Side-chain changes in a nanobody against a polymerase/histidinol phosphatase domain

The surface covered by this nanobody brought together the ends of two helices, a short strand and several loops, including the target's N-terminal tail. The target was an Anaerolineae polymerase/histidinol phosphatase N-terminal domain-containing protein, possibly just one domain of it. No binder was made or tested, and all structures and outcomes were computed.

Target sequence: MKDNSRTIKAEFHCHTVCSPDSSNQLRPLIHTAHERGLSRLAITDHNKIGCALKAKEIDPELIVVGEEILTTGGELLAYYLSEEIPARLSPMETIERLKKQGAFIAVPHPFDIRRHGWKMDVLLEILPHVDALEVFNARCLRGGLNDRALAFAQEKGMRMQAGSDAHSLVELGLAMVELPAFDNPDELRAALEAGQISGRLLSPWDHLKASASIAFGKVISRK

Starting nanobody, 117 residues: EVQLVESGGGLVQPGGSLRLSCAASGGTSKNDRMGWFRQAPGKEREFVAAINLIRGSAAYADSVKGRFTISADNSKNTAYLQMNSLKPEDTAVYYCAKIQVYRGRDWGQGTLVTVSS

Backbone model:
């Protein structure tokens, strides 16, 4: 049973082999999450939930079914999905479909334009309709992107989260949130009010190792 | 350099009430969140309640939901914990915390709450 008087560590942004740019196989990913002390792991593949669903069957306590969704305005993260959302819908249509299934909605790396961040005018329009902002992304390597996201979230009073954006196992858990335990979107909304973020950026050396591991994994991969 | 000053602890009978206060001074918090944690003898520190000072939204541990209410006075950077229907298992040292994004939690010195006949 969940005891939300104790805090846990959670990863909110990672990819698997269902993402074209990741080689993370499900069972090694789950194993690594436990080794690194994660009690919750959201799997947020690009525009797909199939691997997250399969991982949930393997480890129902650890896995949160999520998706990183490309909209026409930027990317969204979502958690606790039952239905996959297709890419390239408008931001508001994407949000409406997510709300219909009761999902938790976050904005990843909001100011990283090279990775489908958001123009300010569009971000301001969707902000009342989302639950949280990713104020630390371990792959936001250009100076100030995370600082800008944090300052913006504080100014707007947004719930704050973090993610490693792991595409390789070495990256998993580079960013974590320590927060009260949660099992559904409403509990997550509440838990993030007590959330403490820890994170470090992917080093250039680690970035090279991650890129090589992904490329090697794709060569050896199974279907 | 954040300083947190708790007050309001004491001895109370089961079913009674207490109101804890926590005034924060020094430093600036970009997330403006405060919370209460507690530690009973021989146990680990546990979460009780937290509040976002900008939005006023609050979170509670299940064990205190419906009995405790966290609130805030933004002009004073102060959080309050109204504790009603107190039980012996609520006996603990109550710590105020300022919840930081990257620097962990800043803690006060604690105030003892004893619920006993």
């Amino acid at each position: 049973m969940k005891d939300n008087s104790r805090t846990i560590k959670a990863e909110f942004h990672c990819h698997t082999v269902c993402s074209p740019d990741s080689s993370n196989q499900l069972r090694p990913l789950i194993h690594t999450a436990h080794e690194r002390g994660l009690s919750r792991l959201a799997i947020t593949d690009h525009n797909k939930i199939g691997c997250a669903l399969k991982a949930k069957e393997i480890d129902p306590e650890l896995i949160v079914v999520g998706e990183e969704i490309l909209t026409t305005g930027g990317e969204l993260l979502a958690y606790y999905l039952s239905e996959e959302i297709p890419a390239r819908l408008s931001p508001m249509e994407t949000i409406e479909r997510l709300k219909k299934q009761g999902a938790f909605i976050a904005v990843p790396h909001p100011f990283d334009i090279r990775r489908h961040g958001w123009k300010m005018d569009v971000l301001l329009e969707i902000l009342p309709h989302v639950d949280a902002l990713e104020v630390f992304n371990a792959r936001c390597l250009r100076g100030g992107l995370n600082d800008r996201a944090l300052a913006f979230a504080q100014e707007k009073g947004m719930r704050m989260q973090a993610g490693s954006d792991a595409h390789s196992l070495v990256e998993l858990g580079l960013a974590m949130v320590e927060l009260p335990a949660f099992d559904n979107p409403d509990e997550l909304r509440a838990a993030l009010e007590a959330g403490q973020i820890s994170g470090r950026l992917l080093s250039p050396w680690d970035h090279l190792k991650a890129s090589a591991s992904i490329a090697f994994g794709k060569v050896i991969s199974r279907k | 350099e954040v300083q947190l000053v708790e007050s309001g602890g004491g001895l109370v009978q089961p079913g009674g009430s207490l109101r804890l206060s926590c005034a924060a001074s020094g430093g600036t918090s970009k997330n403006d969140r405060m919370g209460w944690f507690r530690q009973a003898p021989g146990k680990e520190r546990e979460f009780v309640a937290a509040i976002n000072l900008i939005r006023g939204s609050a979170a509670y541990a299940d064990s205190v939901k419906g009995r405790f209410t966290i609130s805030a006075d933004n002009s004073k950077n102060t959080a309050y914990l109204q504790m009603n229907s107190l039980k012996p298992e609520d006996t603990a040292v109550y710590y105020c915390a300022k919840i930081q994004v990257y620097r962990g939690r800043d803690w006060g010195q604690g105030t003892l709450v004893t619920v006993s006949s």

Residues are numbered sequentially along each chain, without an antibody numbering scheme. Every change was made in the binder, on the best design so far, and judged against that design.

Round 1. R105Y replaced a CDR3 arginine that hydrogen-bonded to the target's Gln196 and the backbone of Ala194. Introducing it was predicted to raise binding, and it was kept. Tyr105 gave up the backbone bond but both hydrogen-bonded to Gln196 and lay against it, while the binder's Asp62 gained a salt bridge to target Lys2. The ring probably helped by adding a broad contact surface to a polar bond.

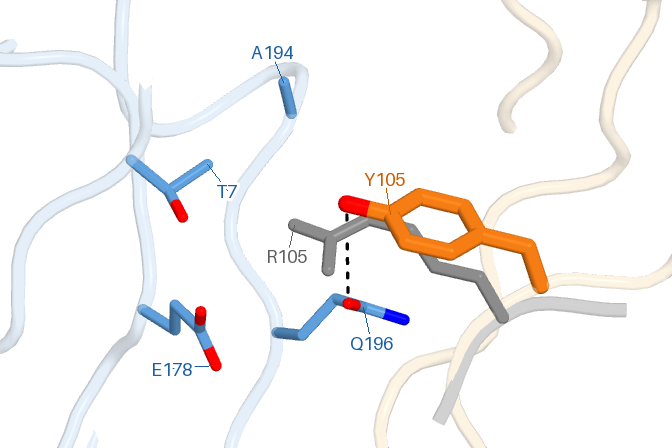
R105Y beside target Ala194 and Gln196, with the old side chain gray, the new one orange and target residues blue. Each close-up shows one of several predicted models, with close polar atoms joined by dashes; the text follows the consensus of the predictions, so the two can differ.

Round 2. Q100H altered a CDR3 glutamine whose backbone hydrogen-bonded to the target's Gln196. Modelled binding improved, and the change was carried forward. His100 made the same backbone bond and no new contact, so the contacts did not explain the gain.

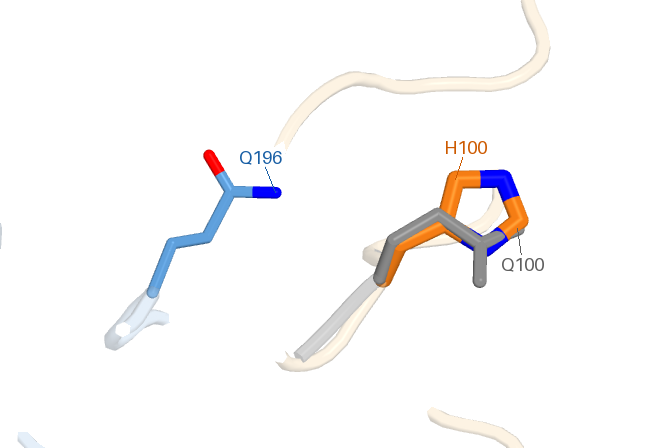
Q100H beside target Gln196.

Round 3. Y102F removed the hydroxyl from a CDR3 tyrosine that rested on the target's Phe136 and Ile197. Little effect on affinity was expected, and tyrosine stayed. Phe102 touched Leu150 and Ile197 instead, while the binder's Val101 lost contact with Leu150. Either ring seemed to suit this hydrophobic patch, with no need for the hydroxyl.

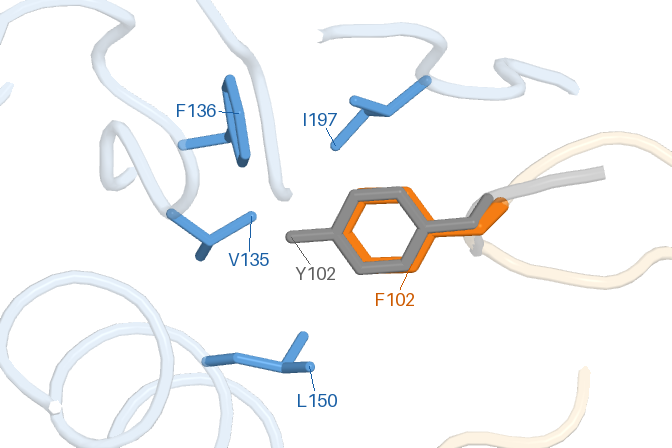
Y102F among target Phe136, Leu150 and Ile197.

Round 4. A50L enlarged a CDR2 alanine that sat against the target's Ala194. The predicted binding outlook was strongly negative, and the change was dropped. Leu50 reached both Glu193 and Ala194, but the binder shifted. Its Arg33 lost hydrogen bonds to the backbone of Leu192 and Gly195 and found other partners. There was probably too little room for leucine where the two alanines had met, and the new bonds did not make up for the displacement.

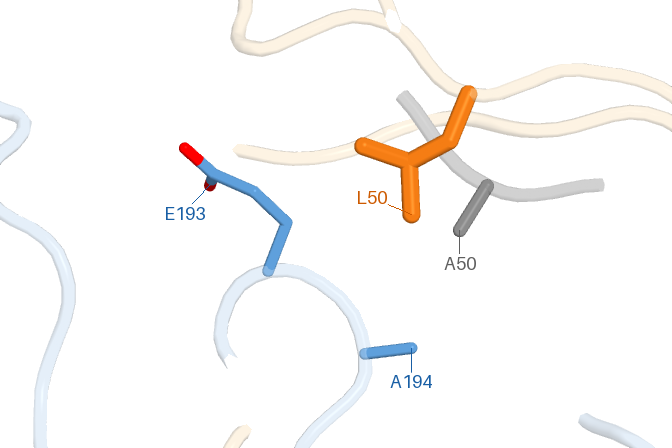
A50L beside target Glu193 and Ala194.

Round 5. R33D reversed the charge of a CDR1 arginine that hydrogen-bonded to the target backbone at Leu192, Glu193 and Gly195. The variant was predicted to stick far less well than the best design so far and was set aside. It could not be placed reliably on the target. Arginine had probably been donating hydrogen bonds to the carbonyl oxygens exposed at the end of a helix. Aspartate could not do this, and would have brought negative charge near Glu193.

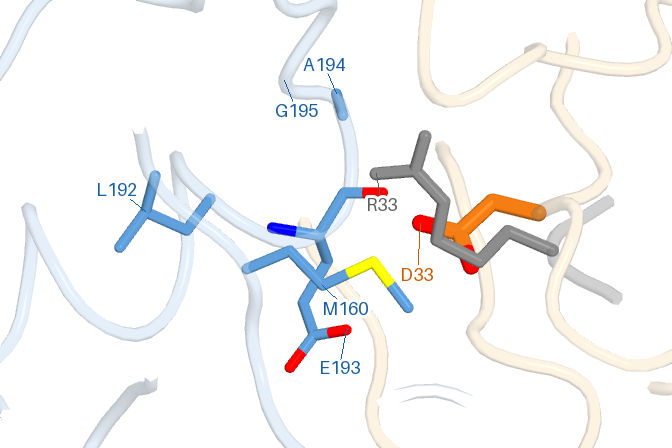
R33D near target Leu192, Glu193 and Gly195.

Round 6. D32Y replaced a CDR1 aspartate that had no consistent contact with the target. With it in place, the binder was expected to bind better, and the change was adopted. Tyr32 settled against Gln154, Gly157 and Met160 and hydrogen-bonded to the backbone of Met158. The binder's Arg33 gained contact with Met160, and its Asn52 with Gly157 and Glu193, although Arg55 lost a salt bridge and Tyr102 left Phe136. The ring apparently covered unused surface and helped to seat its neighbors.

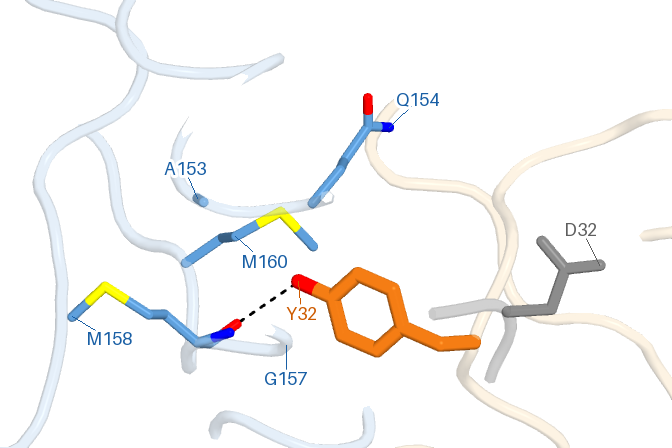
D32Y among target Gln154, Gly157, Met158 and Met160.

Round 7. R33L put leucine in place of the CDR1 arginine, which now touched the target's Met160 as well as bonding to the backbone of Leu192, Glu193 and Gly195. Introducing it was predicted to lower binding sharply, so arginine remained. Leu33 only grazed Met160 and Glu193, and the binder's Ala50 lost contact with Ala194. Since an uncharged replacement fared badly too, the position seemed to need arginine's reach and hydrogen-bond donors, beyond simply avoiding negative charge.

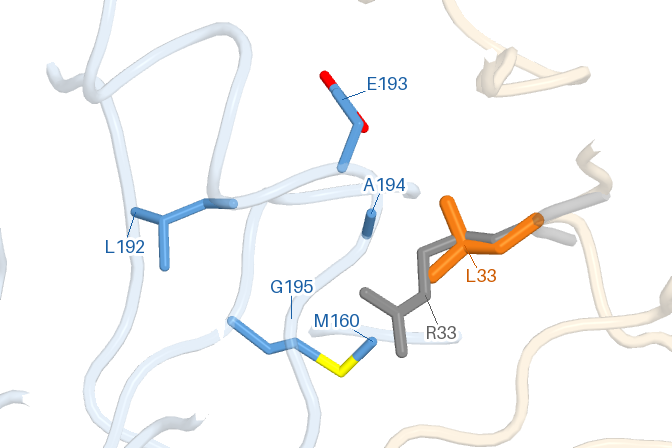
R33L near target Met160, Leu192, Glu193 and Gly195.

Round 8. N52K changed a CDR2 asparagine that lay against the target's Glu193 and hydrogen-bonded to both that residue and the backbone of Gly157. Modelled binding worsened greatly, and the change was discarded. Lys52 formed a salt bridge with Glu193 and touched Gly157, but the binder moved, and its Tyr32 lost its hold on Gln154, Gly157 and Met158. The short amide probably fitted a gap too small for lysine, so the favorable charge pair came at the expense of nearby contacts.

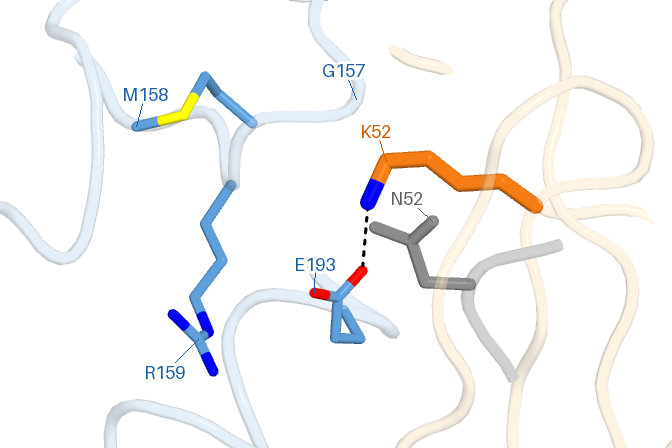
N52K beside target Gly157 and Glu193.

Round 9. Y105N exchanged the CDR3 tyrosine that both leaned on and hydrogen-bonded to the target's Gln196. The expected effect on affinity was detrimental, and tyrosine was retained. Asn105 kept a hydrogen bond but lacked the packing, and the binder's Gly104 lost its backbone bond to Gln196. Arginine, asparagine and tyrosine had all bonded to this glutamine, which suggested that tyrosine's advantage lay in its ring.

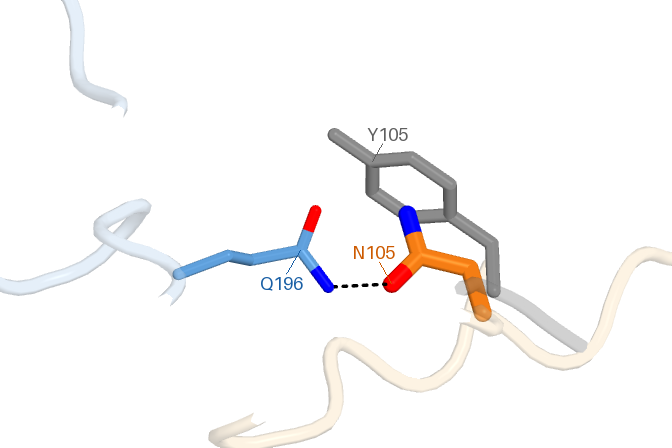
Y105N beside target Gln196.

Round 10. I99Y placed an aromatic ring where a CDR3 isoleucine had nestled against the target's Ala194 and Gln196. The computed binding outlook was much poorer, and the change was not kept. Tyr99 contacted Gly195 and Gln196 and hydrogen-bonded to the Gly195 backbone, but it no longer touched Ala194. The binder's Arg33, Ala50 and Asn52 also lost packing contacts. The ring was probably too bulky for the space that isoleucine had filled.

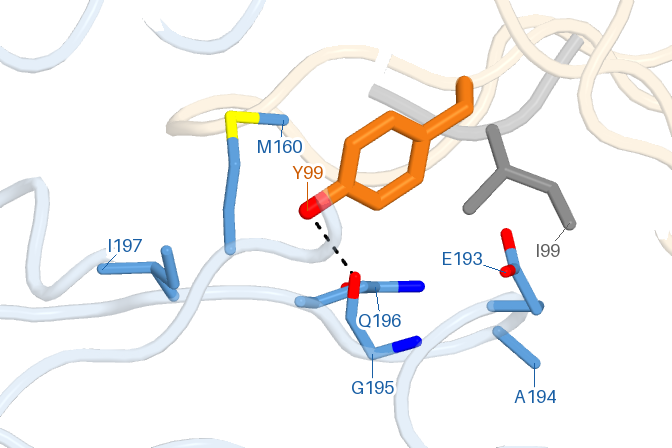
I99Y near target Ala194, Gly195 and Gln196.

Round 11. I99D substituted a small acidic residue for the same isoleucine, next to the target's Ala194 and Gln196. This binder was predicted to hold the target far more weakly than the best design so far and was rejected. No dependable bound arrangement emerged. Aspartate presumably removed nonpolar contact and put a charge where it would have been poorly solvated.

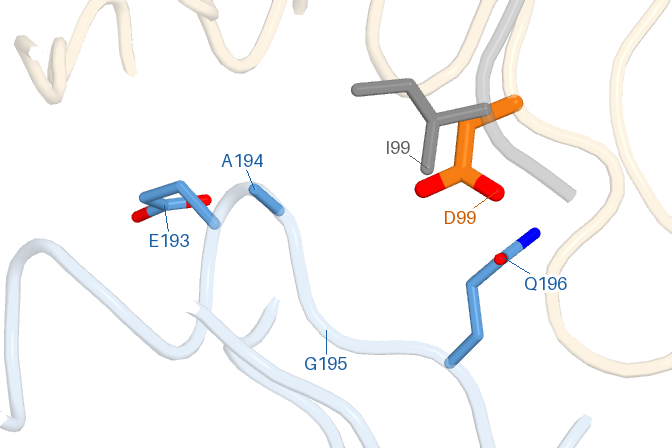
I99D laid onto the earlier design's pose, near target Ala194 and Gln196.

Round 12. S57L replaced a CDR2 serine that hydrogen-bonded to the target's Glu193. With this change, the binder was expected to bind about as well as before, and serine stayed. Leu57 rested against Glu193 instead of bonding to it. Either the packing compensated for the lost bond, or neither interaction contributed much.

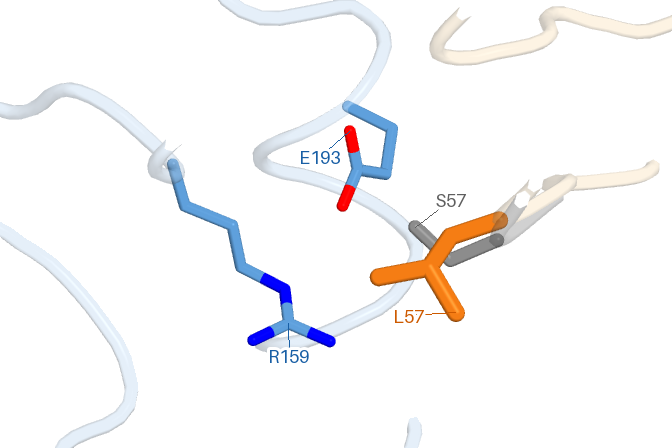
S57L near target Arg159 and Glu193.

Round 13. I54F enlarged a CDR2 isoleucine that touched the target's Gly157. Introducing it was predicted to leave binding essentially intact, and the best design so far was unchanged. Phe54 also touched Gly157 and found no further partner. The position probably had room to spare but little additional surface within reach.

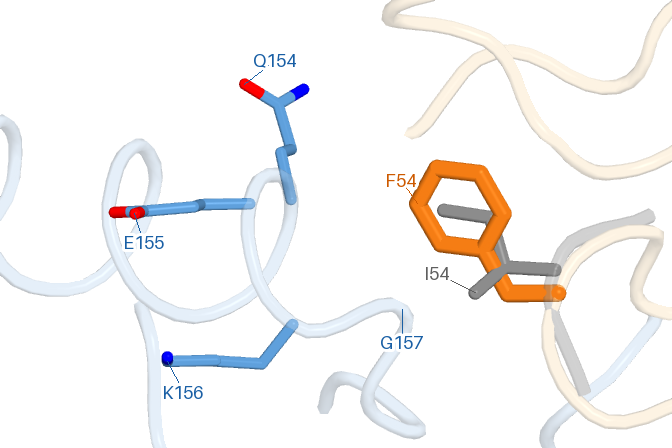
I54F beside target Lys156 and Gly157.

Round 14. V101L lengthened a CDR3 valine that contacted the target's Leu150 and Met160 and made a backbone-to-backbone hydrogen bond with Ile197. Modelled binding held roughly level, and valine was retained. Leu101 preserved these interactions and added packing against Ile197, while the binder's Tyr102 lost its backbone bond to Gln196. The patch seemed to accept either aliphatic side chain, and the bond to Ile197 required only the main chain.

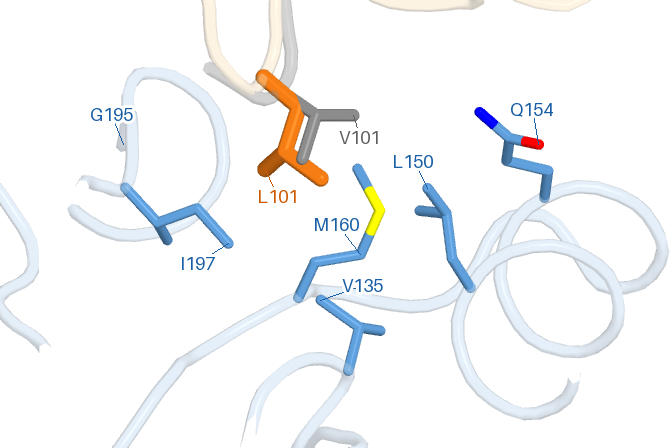
V101L among target Leu150, Met160 and Ile197.

Round 15. I99L swapped the CDR3 isoleucine lying against the target's Ala194 and Gln196 for its isomer. The predicted effect on affinity was unfavorable, though less so than with tyrosine or aspartate, and isoleucine stayed. Leu99 kept contact with Ala194 but lost Gln196. The binder's His100 also lost its backbone bond to Gln196, and Ala50 no longer touched Ala194. Because size and hydrophobicity were nearly unchanged, isoleucine's branching close to the backbone probably mattered to the fit.

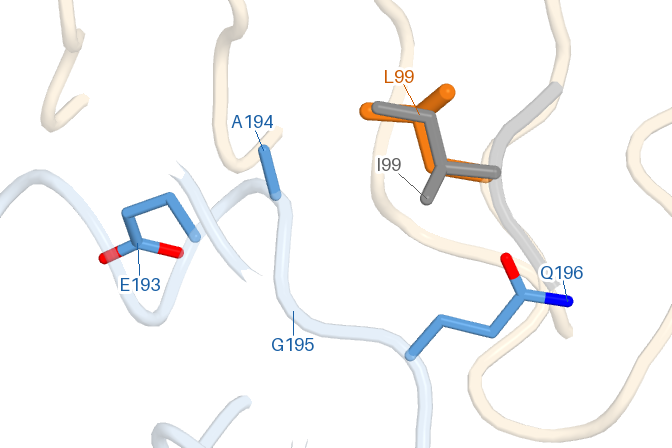
I99L beside target Ala194 and Gln196.

The best design overall carried D32Y+Q100H+R105Y. It was predicted to bind far better than the starting nanobody, and its interface was modelled with confidence.

Final sequence: EVQLVESGGGLVQPGGSLRLSCAASGGTSKNYRMGWFRQAPGKEREFVAAINLIRGSAAYADSVKGRFTISADNSKNTAYLQMNSLKPEDTAVYYCAKIHVYRGYDWGQGTLVTVSS

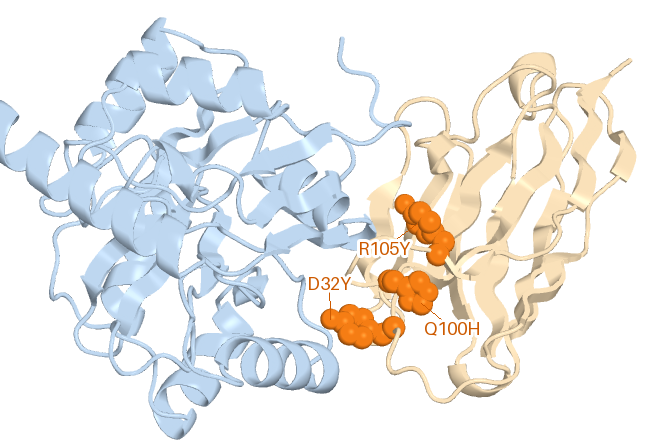
The final complex, with the target pale blue, the binder pale orange and the side chains that differ from the start shown as orange spheres.

The predictions favored a close fit around the target's segment from Leu192 to Ile197. On the binder, this meant arginine at 33 to bond to exposed backbone, a small alanine at 50 against Ala194, and isoleucine at 99 against Ala194 and Gln196. A short, polar asparagine at 52 linked target Gly157 and Glu193. Tyrosine was favored at binder position 32, covering the surface from Gln154 to Met160, and at 105, lying against Gln196. Histidine was preferred to glutamine at 100 for reasons that remained unclear.

There was more latitude at binder positions 101 and 102, where the target's hydrophobic patch accepted valine or leucine and tyrosine or phenylalanine, respectively. Position 54 tolerated phenylalanine, and 57 leucine. Framework residues, including Glu44, Glu46, Phe47 and Asp62, held the target's N-terminal tail but were never varied. The predictions argued against a bulky residue at 50, a long one at 52, acidic residues at 33 or 99, and even leucine at those last two positions. A new salt bridge or hydrogen bond was not enough when the side chain making it disturbed the surrounding fit.